# Mutating a nanobody against a RelE/StbE family toxin

The target was a type II toxin-antitoxin mRNA interferase toxin of the RelE/StbE family, from a bacterial candidate phylum. The site comprised its N-terminal strand, the adjoining helices and a neighbouring strand.

Target sequence: MTIFYAKRFLKQYQKAPKYIHESFDERLKLFLENRSHPSLHYHPLHGPFEGKVSINVTGDWRTIFLEEKNGDLRFFAIGTHSELYK

Starting nanobody: QVQLVESGGGSVQAGGSLRLSCAASGTTFNIIQMGWFRQAPGKEREGVAALDRIARFTYYADSVKGRFTVSLDNAKNTVYLQMNSLKPEDTALYYCAAATPSNVRFSIESDYDYWGQGTQVTVSA

Modelled complex:
């Protein structure tokens, strides 16, 4: 499994506070252990993010990624709900 | 401009341990992944281990899994390779490498932008 990051994700991640970085690491570990864990709020997206999925980083922050068939992950965005779905 | 400086190489008997260090300096904020390659005499350089700085996700070649551990000290911009249970076949010149773009495959040399000069590890039987 390889993890890839889009430029948008990297920019948003760089600007995010430290507690978001720490929560992202914890959420990703939880996702890899149990992608259906209720606290993740894993769900498919539609519209501009068609084919991608969302999980919670915190109560307000989300991360958006693609699960490739080979098990690879591709992260596209991270931000607050309002920033991502304007 | 990123500079990578390796240290910690040396000679050890089989079964021994060594810890390699790679300090990154310069414009390091864009480095996504840091890793280790090695080249034994007469062989092609191969990927050994790498660490994704975003997710702290680690990658290992099958030949070193369970024996080698890669880790990161973000405060010092330094990646480490702890090598335990060393074997004569681990003898090689070990290179630190760093990548700034997305889509980095841990064992693919051309995906890495910056390289150290290498540190020798010699494991005697």

Numbering runs sequentially along each chain. All structures and effects on binding were computed, not measured.

Initially, the binder's CDR2 did most of the work. Its Asp52 hydrogen-bonded to target Tyr5, its Ile54 and Phe57 covered hydrophobic patches, its Arg56 paired with target Asp25, and its Tyr59 lay along the strand. From CDR3, Ser102 and Asn103 reached target Tyr5 and Arg74.

## D52T

D52T came out far behind the starting design in the prediction. Binder Asp52 had rested against target Tyr5 and hydrogen-bonded to it, and the variant could not be placed reliably. Threonine, neutral and branched, probably could not reproduce the carboxylate's bond.

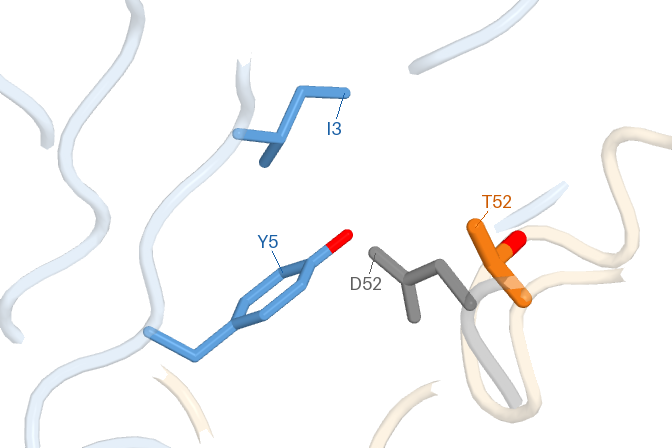
D52T beside target Ile3 and Tyr5, with the old side chain gray, the new one orange and target residues blue. Only one of the repeated predictions is pictured each time, with dashes for its possible hydrogen bonds; some don't hold up in repeat predictions, and the text doesn't count them.

## I32V/A55K/N103L

I32V/A55K/N103L fell far behind the incumbent, still the starting design, and had no dependable pose. Binder Ile32 had grazed target Tyr5 and Leu10, while binder Ala55 had sat near target Ile3, Phe24 and Leu28. Lysine may have crowded that largely hydrophobic space, and leucine could not keep binder Asn103's hydrogen bond to target Arg74. Their effects were not separated.

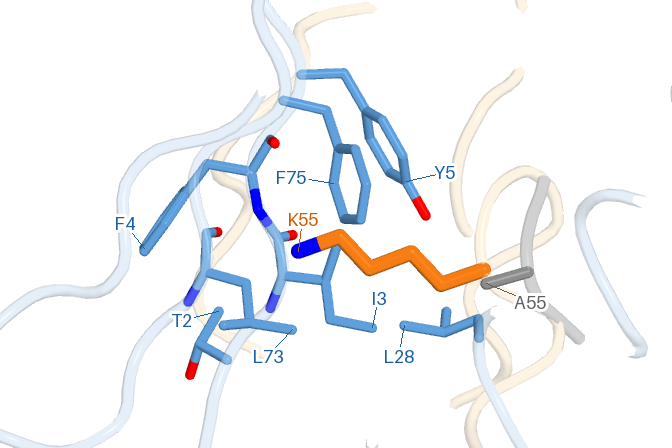
A55K laid onto the earlier pose, among target residues including Ile3, Tyr5 and Leu28.

## I108V

The prediction put I108V level with the incumbent, which stayed. Neither side chain at this CDR3 position consistently reached the target. Elsewhere, binder Pro101 gained packing against target Leu10 while binder Ser102 let go of target Tyr5, possibly an even trade.

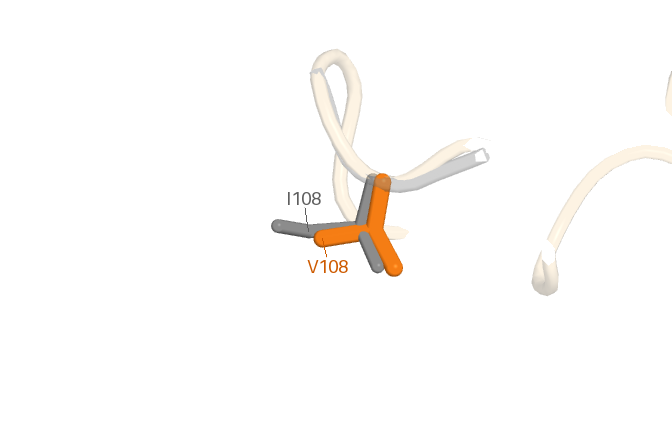
I108V, with no target residue close enough to draw.

## F57L/Y59W

F57L/Y59W came out behind, with an uncertain placement. Binder Phe57 had covered target Met1, Ile3 and Leu32, and binder Tyr59 had leaned on target Thr2 while hydrogen-bonding to the target's Ile3 backbone. Leucine offers less flat surface, and tryptophan is bulkier and lacks the hydroxyl, so either could have hurt.

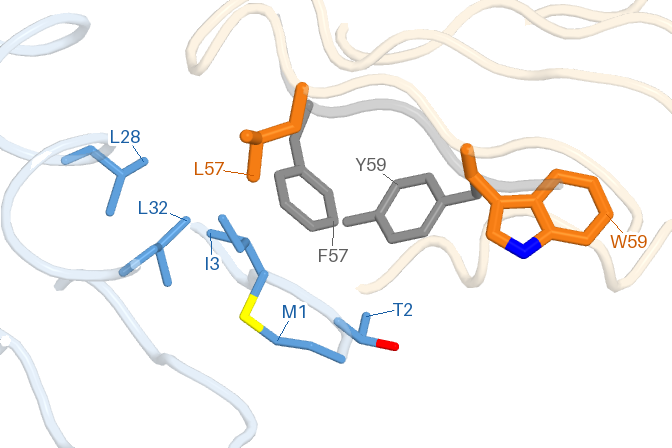
F57L/Y59W near target Met1, Thr2, Ile3, Leu28 and Leu32.

## I54L/S102I

With I54L/S102I, the design dropped far behind in the prediction, and no convincing complex emerged. Binder Ile54 had nestled among target Tyr5, Phe9, Leu10 and Tyr13, and binder Ser102 had hydrogen-bonded to the target's Tyr5 backbone. Altered branching at 54 or hydrophobic bulk at 102 could have spoiled the fit.

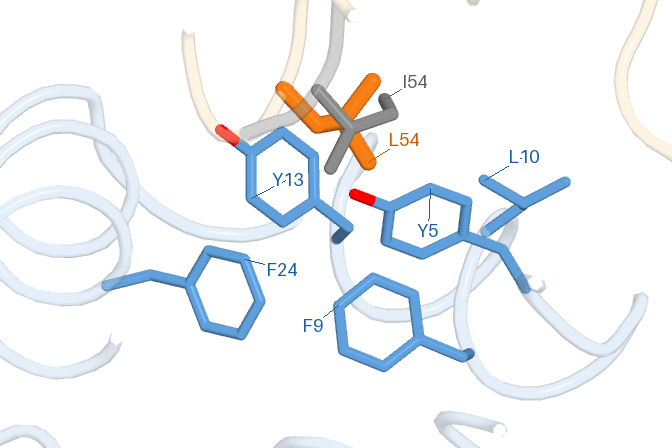
I54L among target Tyr5, Phe9, Leu10, Tyr13 and Phe24.

## F29Y/Y59R/N103D

F29Y/Y59R/N103D finished behind the incumbent, its position on the target unresolved. Binder Phe29 had only brushed target Gln14, whereas binder Tyr59 had held the strand, so losing that ring was a plausible cost. Aspartate at 103 might have complemented target Arg74, but any such benefit did not rescue the combination.

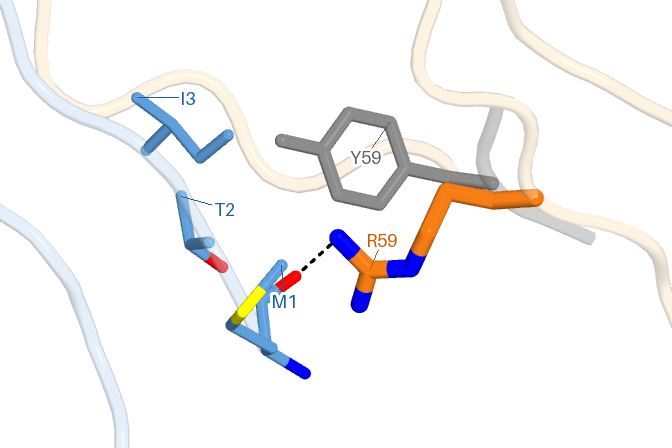
Y59R beside target Met1, Thr2 and Ile3.

## F57Y/I108V

F57Y/I108V came out ahead in the prediction and became the incumbent. Binder Tyr57 covered target Met1, Ile3 and Leu32 just as phenylalanine had, and binder Val108 stayed off the interface. Since I108V alone had been neutral, the tyrosine was the likelier contributor, although no new contact explained the gain.

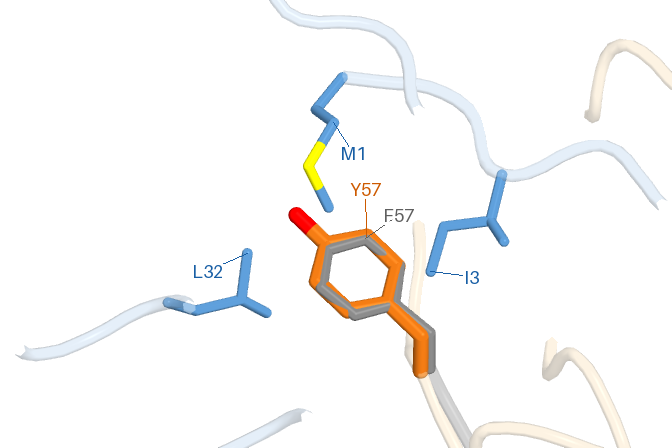
F57Y against target Met1, Ile3 and Leu32.

## D52K/I54R/R56S

D52K/I54R/R56S landed far behind the new incumbent and lacked a trustworthy pose. It reversed the charge facing target Tyr5, put arginine where binder Ile54 had met aromatic rings, and removed binder Arg56's salt bridge to target Asp25. Long cationic side chains probably suited the hydrophobic core poorly, though no single mutation could be blamed.

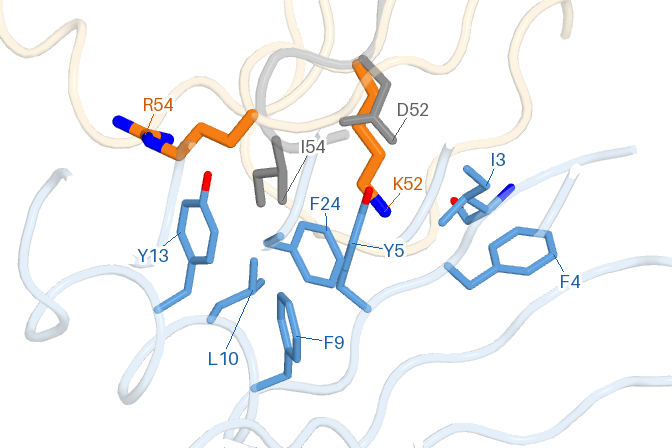
D52K/I54R laid onto the earlier pose, near target residues including Tyr5, Phe9 and Tyr13.

## Y57F/S102A

The prediction placed Y57F/S102A behind. The restored binder Phe57 still touched target Met1, Ile3 and Leu32. Binder Ser102 had no persistent contact in this incumbent, and alanine made none either. The result fitted a preference for tyrosine at 57, but alanine might also have contributed, and the contacts did not settle it.

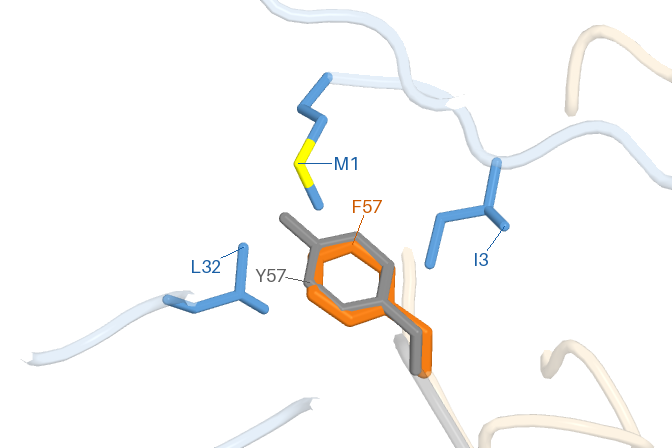
Y57F beside target Met1, Ile3 and Leu32.

## I54L

On its own, I54L came out far behind. Binder Ile54 had fitted against target Tyr5, Phe9 and Tyr13, with a backbone hydrogen bond to the last, whereas the leucine variant could not be positioned with confidence. These side chains match in size and are similarly hydrophobic, which suggested that the aromatic cluster was sensitive to shape.

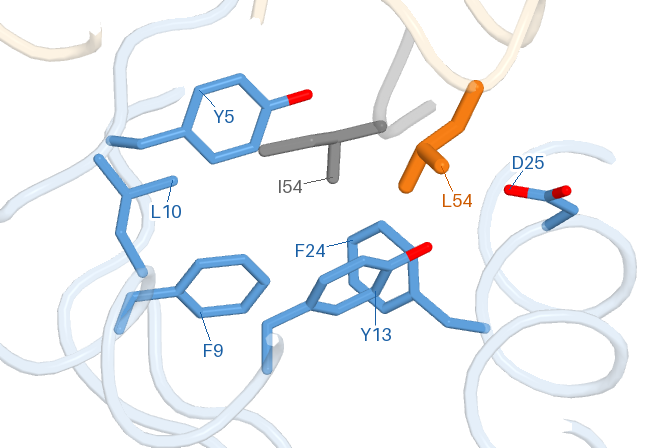
I54L laid onto the earlier pose, near target residues including Tyr5, Phe9, Tyr13 and Phe24.

## R56K/Y59E

R56K/Y59E ended up behind in the prediction. Binder Lys56 kept the salt bridge to target Asp25 but not arginine's packing, and binder Glu59 lost tyrosine's hold on target Thr2 and Ile3. Binder Ile54 also lost its backbone bond to target Tyr13, and binder Tyr57 slipped off target Leu32, suggesting a wider loosening of CDR2.

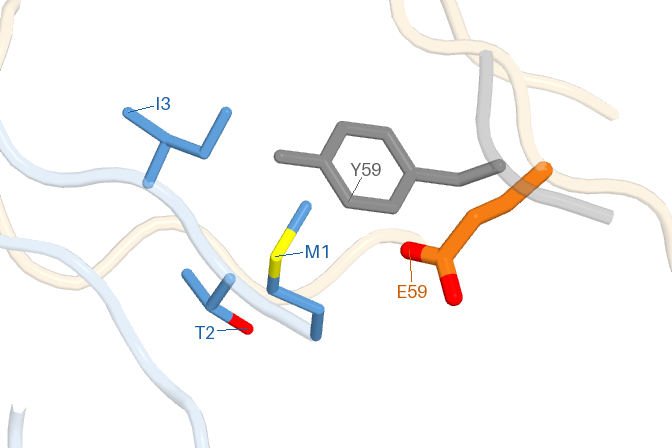
Y59E near target Met1, Thr2 and Ile3.

## S102G

S102G came out far ahead in the prediction and was carried forward. Neither serine nor glycine at this CDR3 position held a lasting contact, so the interface offered no direct explanation. Glycine may have allowed a backbone conformation that residues with side chains, even alanine, adopt less easily.

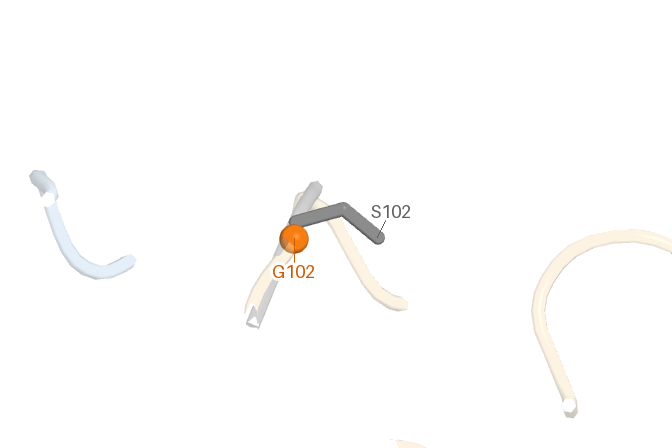
S102G, with no target residue near enough to show.

## F29S/I32V/P101G

F29S/I32V/P101G moved ahead and became the incumbent. Binder Ser29 skimmed target Gln14 as phenylalanine had. Binder Val32 settled against target Tyr5 and Leu10, where isoleucine had made no firm contact, while binder Gly101 largely gave up proline's contact with that leucine.

Elsewhere, binder Asn30 gained a hydrogen bond to target Gln14, and binder Gly102 bonded backbone to backbone with target Tyr5. Binder Ile54 reached target Phe24 but lost target Leu10 and its backbone bond to target Tyr13, and binder Arg56 lost its salt bridge. Smaller residues may have let the loops reseat, but the credit belonged to the combination.

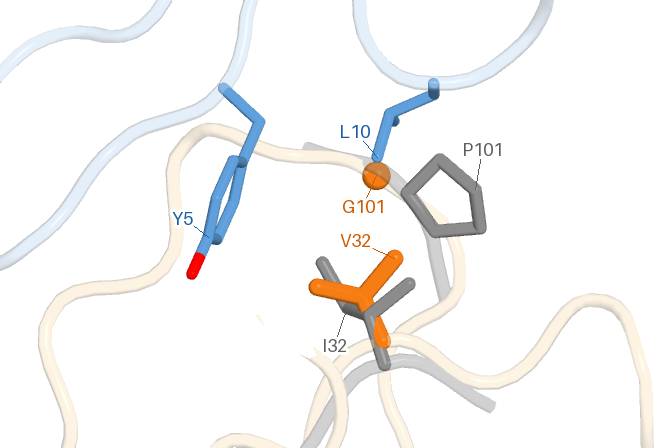
I32V/P101G beside target Tyr5 and Leu10.

## T58A

T58A made no appreciable difference to the prediction and was not kept. Although it lay between the binder's interface tyrosines 57 and 59, neither threonine nor alanine engaged the target steadily, which probably explained the tolerance.

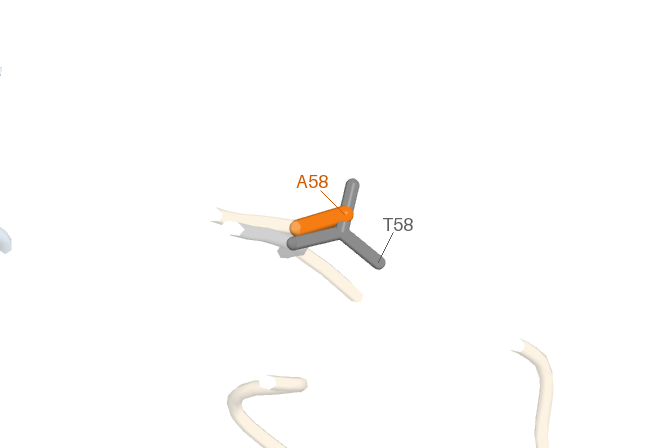
T58A, with no target residue within drawing distance.

## I54V/R56I/Y57Q

I54V/R56I/Y57Q left the design far behind, without a credible pose. Valine shortened the side chain facing target Tyr5, Phe9, Tyr13 and Phe24, isoleucine put a nonpolar group by target Asp25, and glutamine removed the ring covering target Met1, Ile3 and Leu32. Each could have contributed.

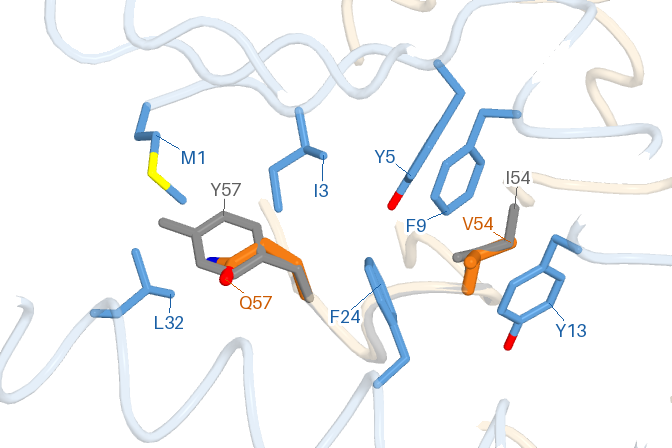
I54V/Y57Q laid onto the earlier pose, near target residues including Ile3, Tyr5, Phe24 and Leu32.

## D52E/R105G

In the prediction, D52E/R105G came out behind. Binder Glu52 kept aspartate's packing and hydrogen bond with target Tyr5, but binder Gly105 scarcely reached target Phe4, against which arginine had lain. Binder Ile54 regained target Leu10 and its bond to target Tyr13, while binder Asn30 and Val32 lost target Gln14 and Tyr5, respectively. The longer acid may have displaced CDR1, or the missing arginine may have mattered more.

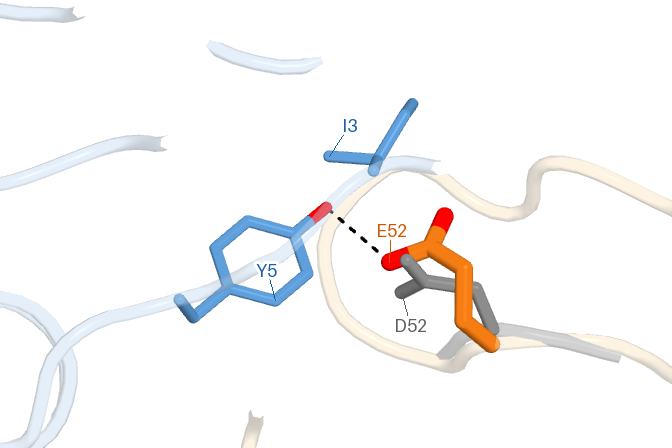
D52E beside target Ile3 and Tyr5.

## F29S/I32V/F57Y/P101G/S102G/I108V

The best design overall carried F29S/I32V/F57Y/P101G/S102G/I108V. It came out far ahead of the start in the prediction, with a confidently modelled interface.

Final sequence: QVQLVESGGGSVQAGGSLRLSCAASGTTSNIVQMGWFRQAPGKEREGVAALDRIARYTYYADSVKGRFTVSLDNAKNTVYLQMNSLKPEDTALYYCAAATGGNVRFSVESDYDYWGQGTQVTVSA

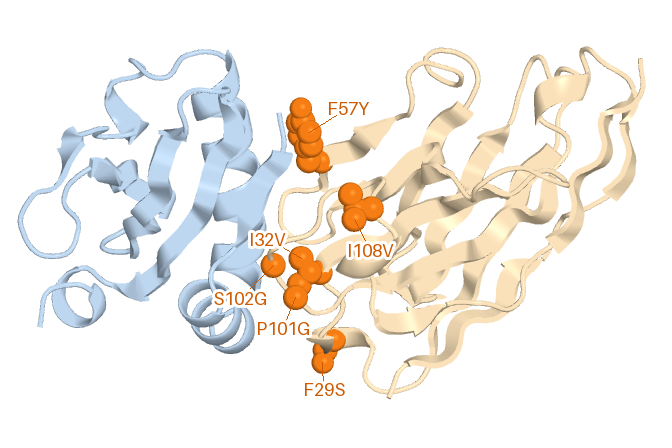
The whole final complex, with the target pale blue, the binder pale orange and side chains that differ from the start as orange spheres.

The predictions favored a binder anchored by CDR2: aspartate at 52 bonding to target Tyr5, isoleucine at 54 in the aromatic cluster, and tyrosines at 57 and 59 covering the hydrophobic patch and bonding to the strand. Arginine remained at 56 against target Asp25, though its salt bridge appeared dispensable.

Around that core, they favored glycine at 102 and, as a group, smaller residues at 29, 32 and 101. Binder Asn30, Asn103 and Arg105 completed the interface at target Gln14, Arg74 and Phe4. The clearest things to avoid were threonine at 52 and leucine at 54, each heavily penalized alone. Combinations that put positive charge at 52, 54 or 55, or removed the rings at 57 or 59, were also disfavored.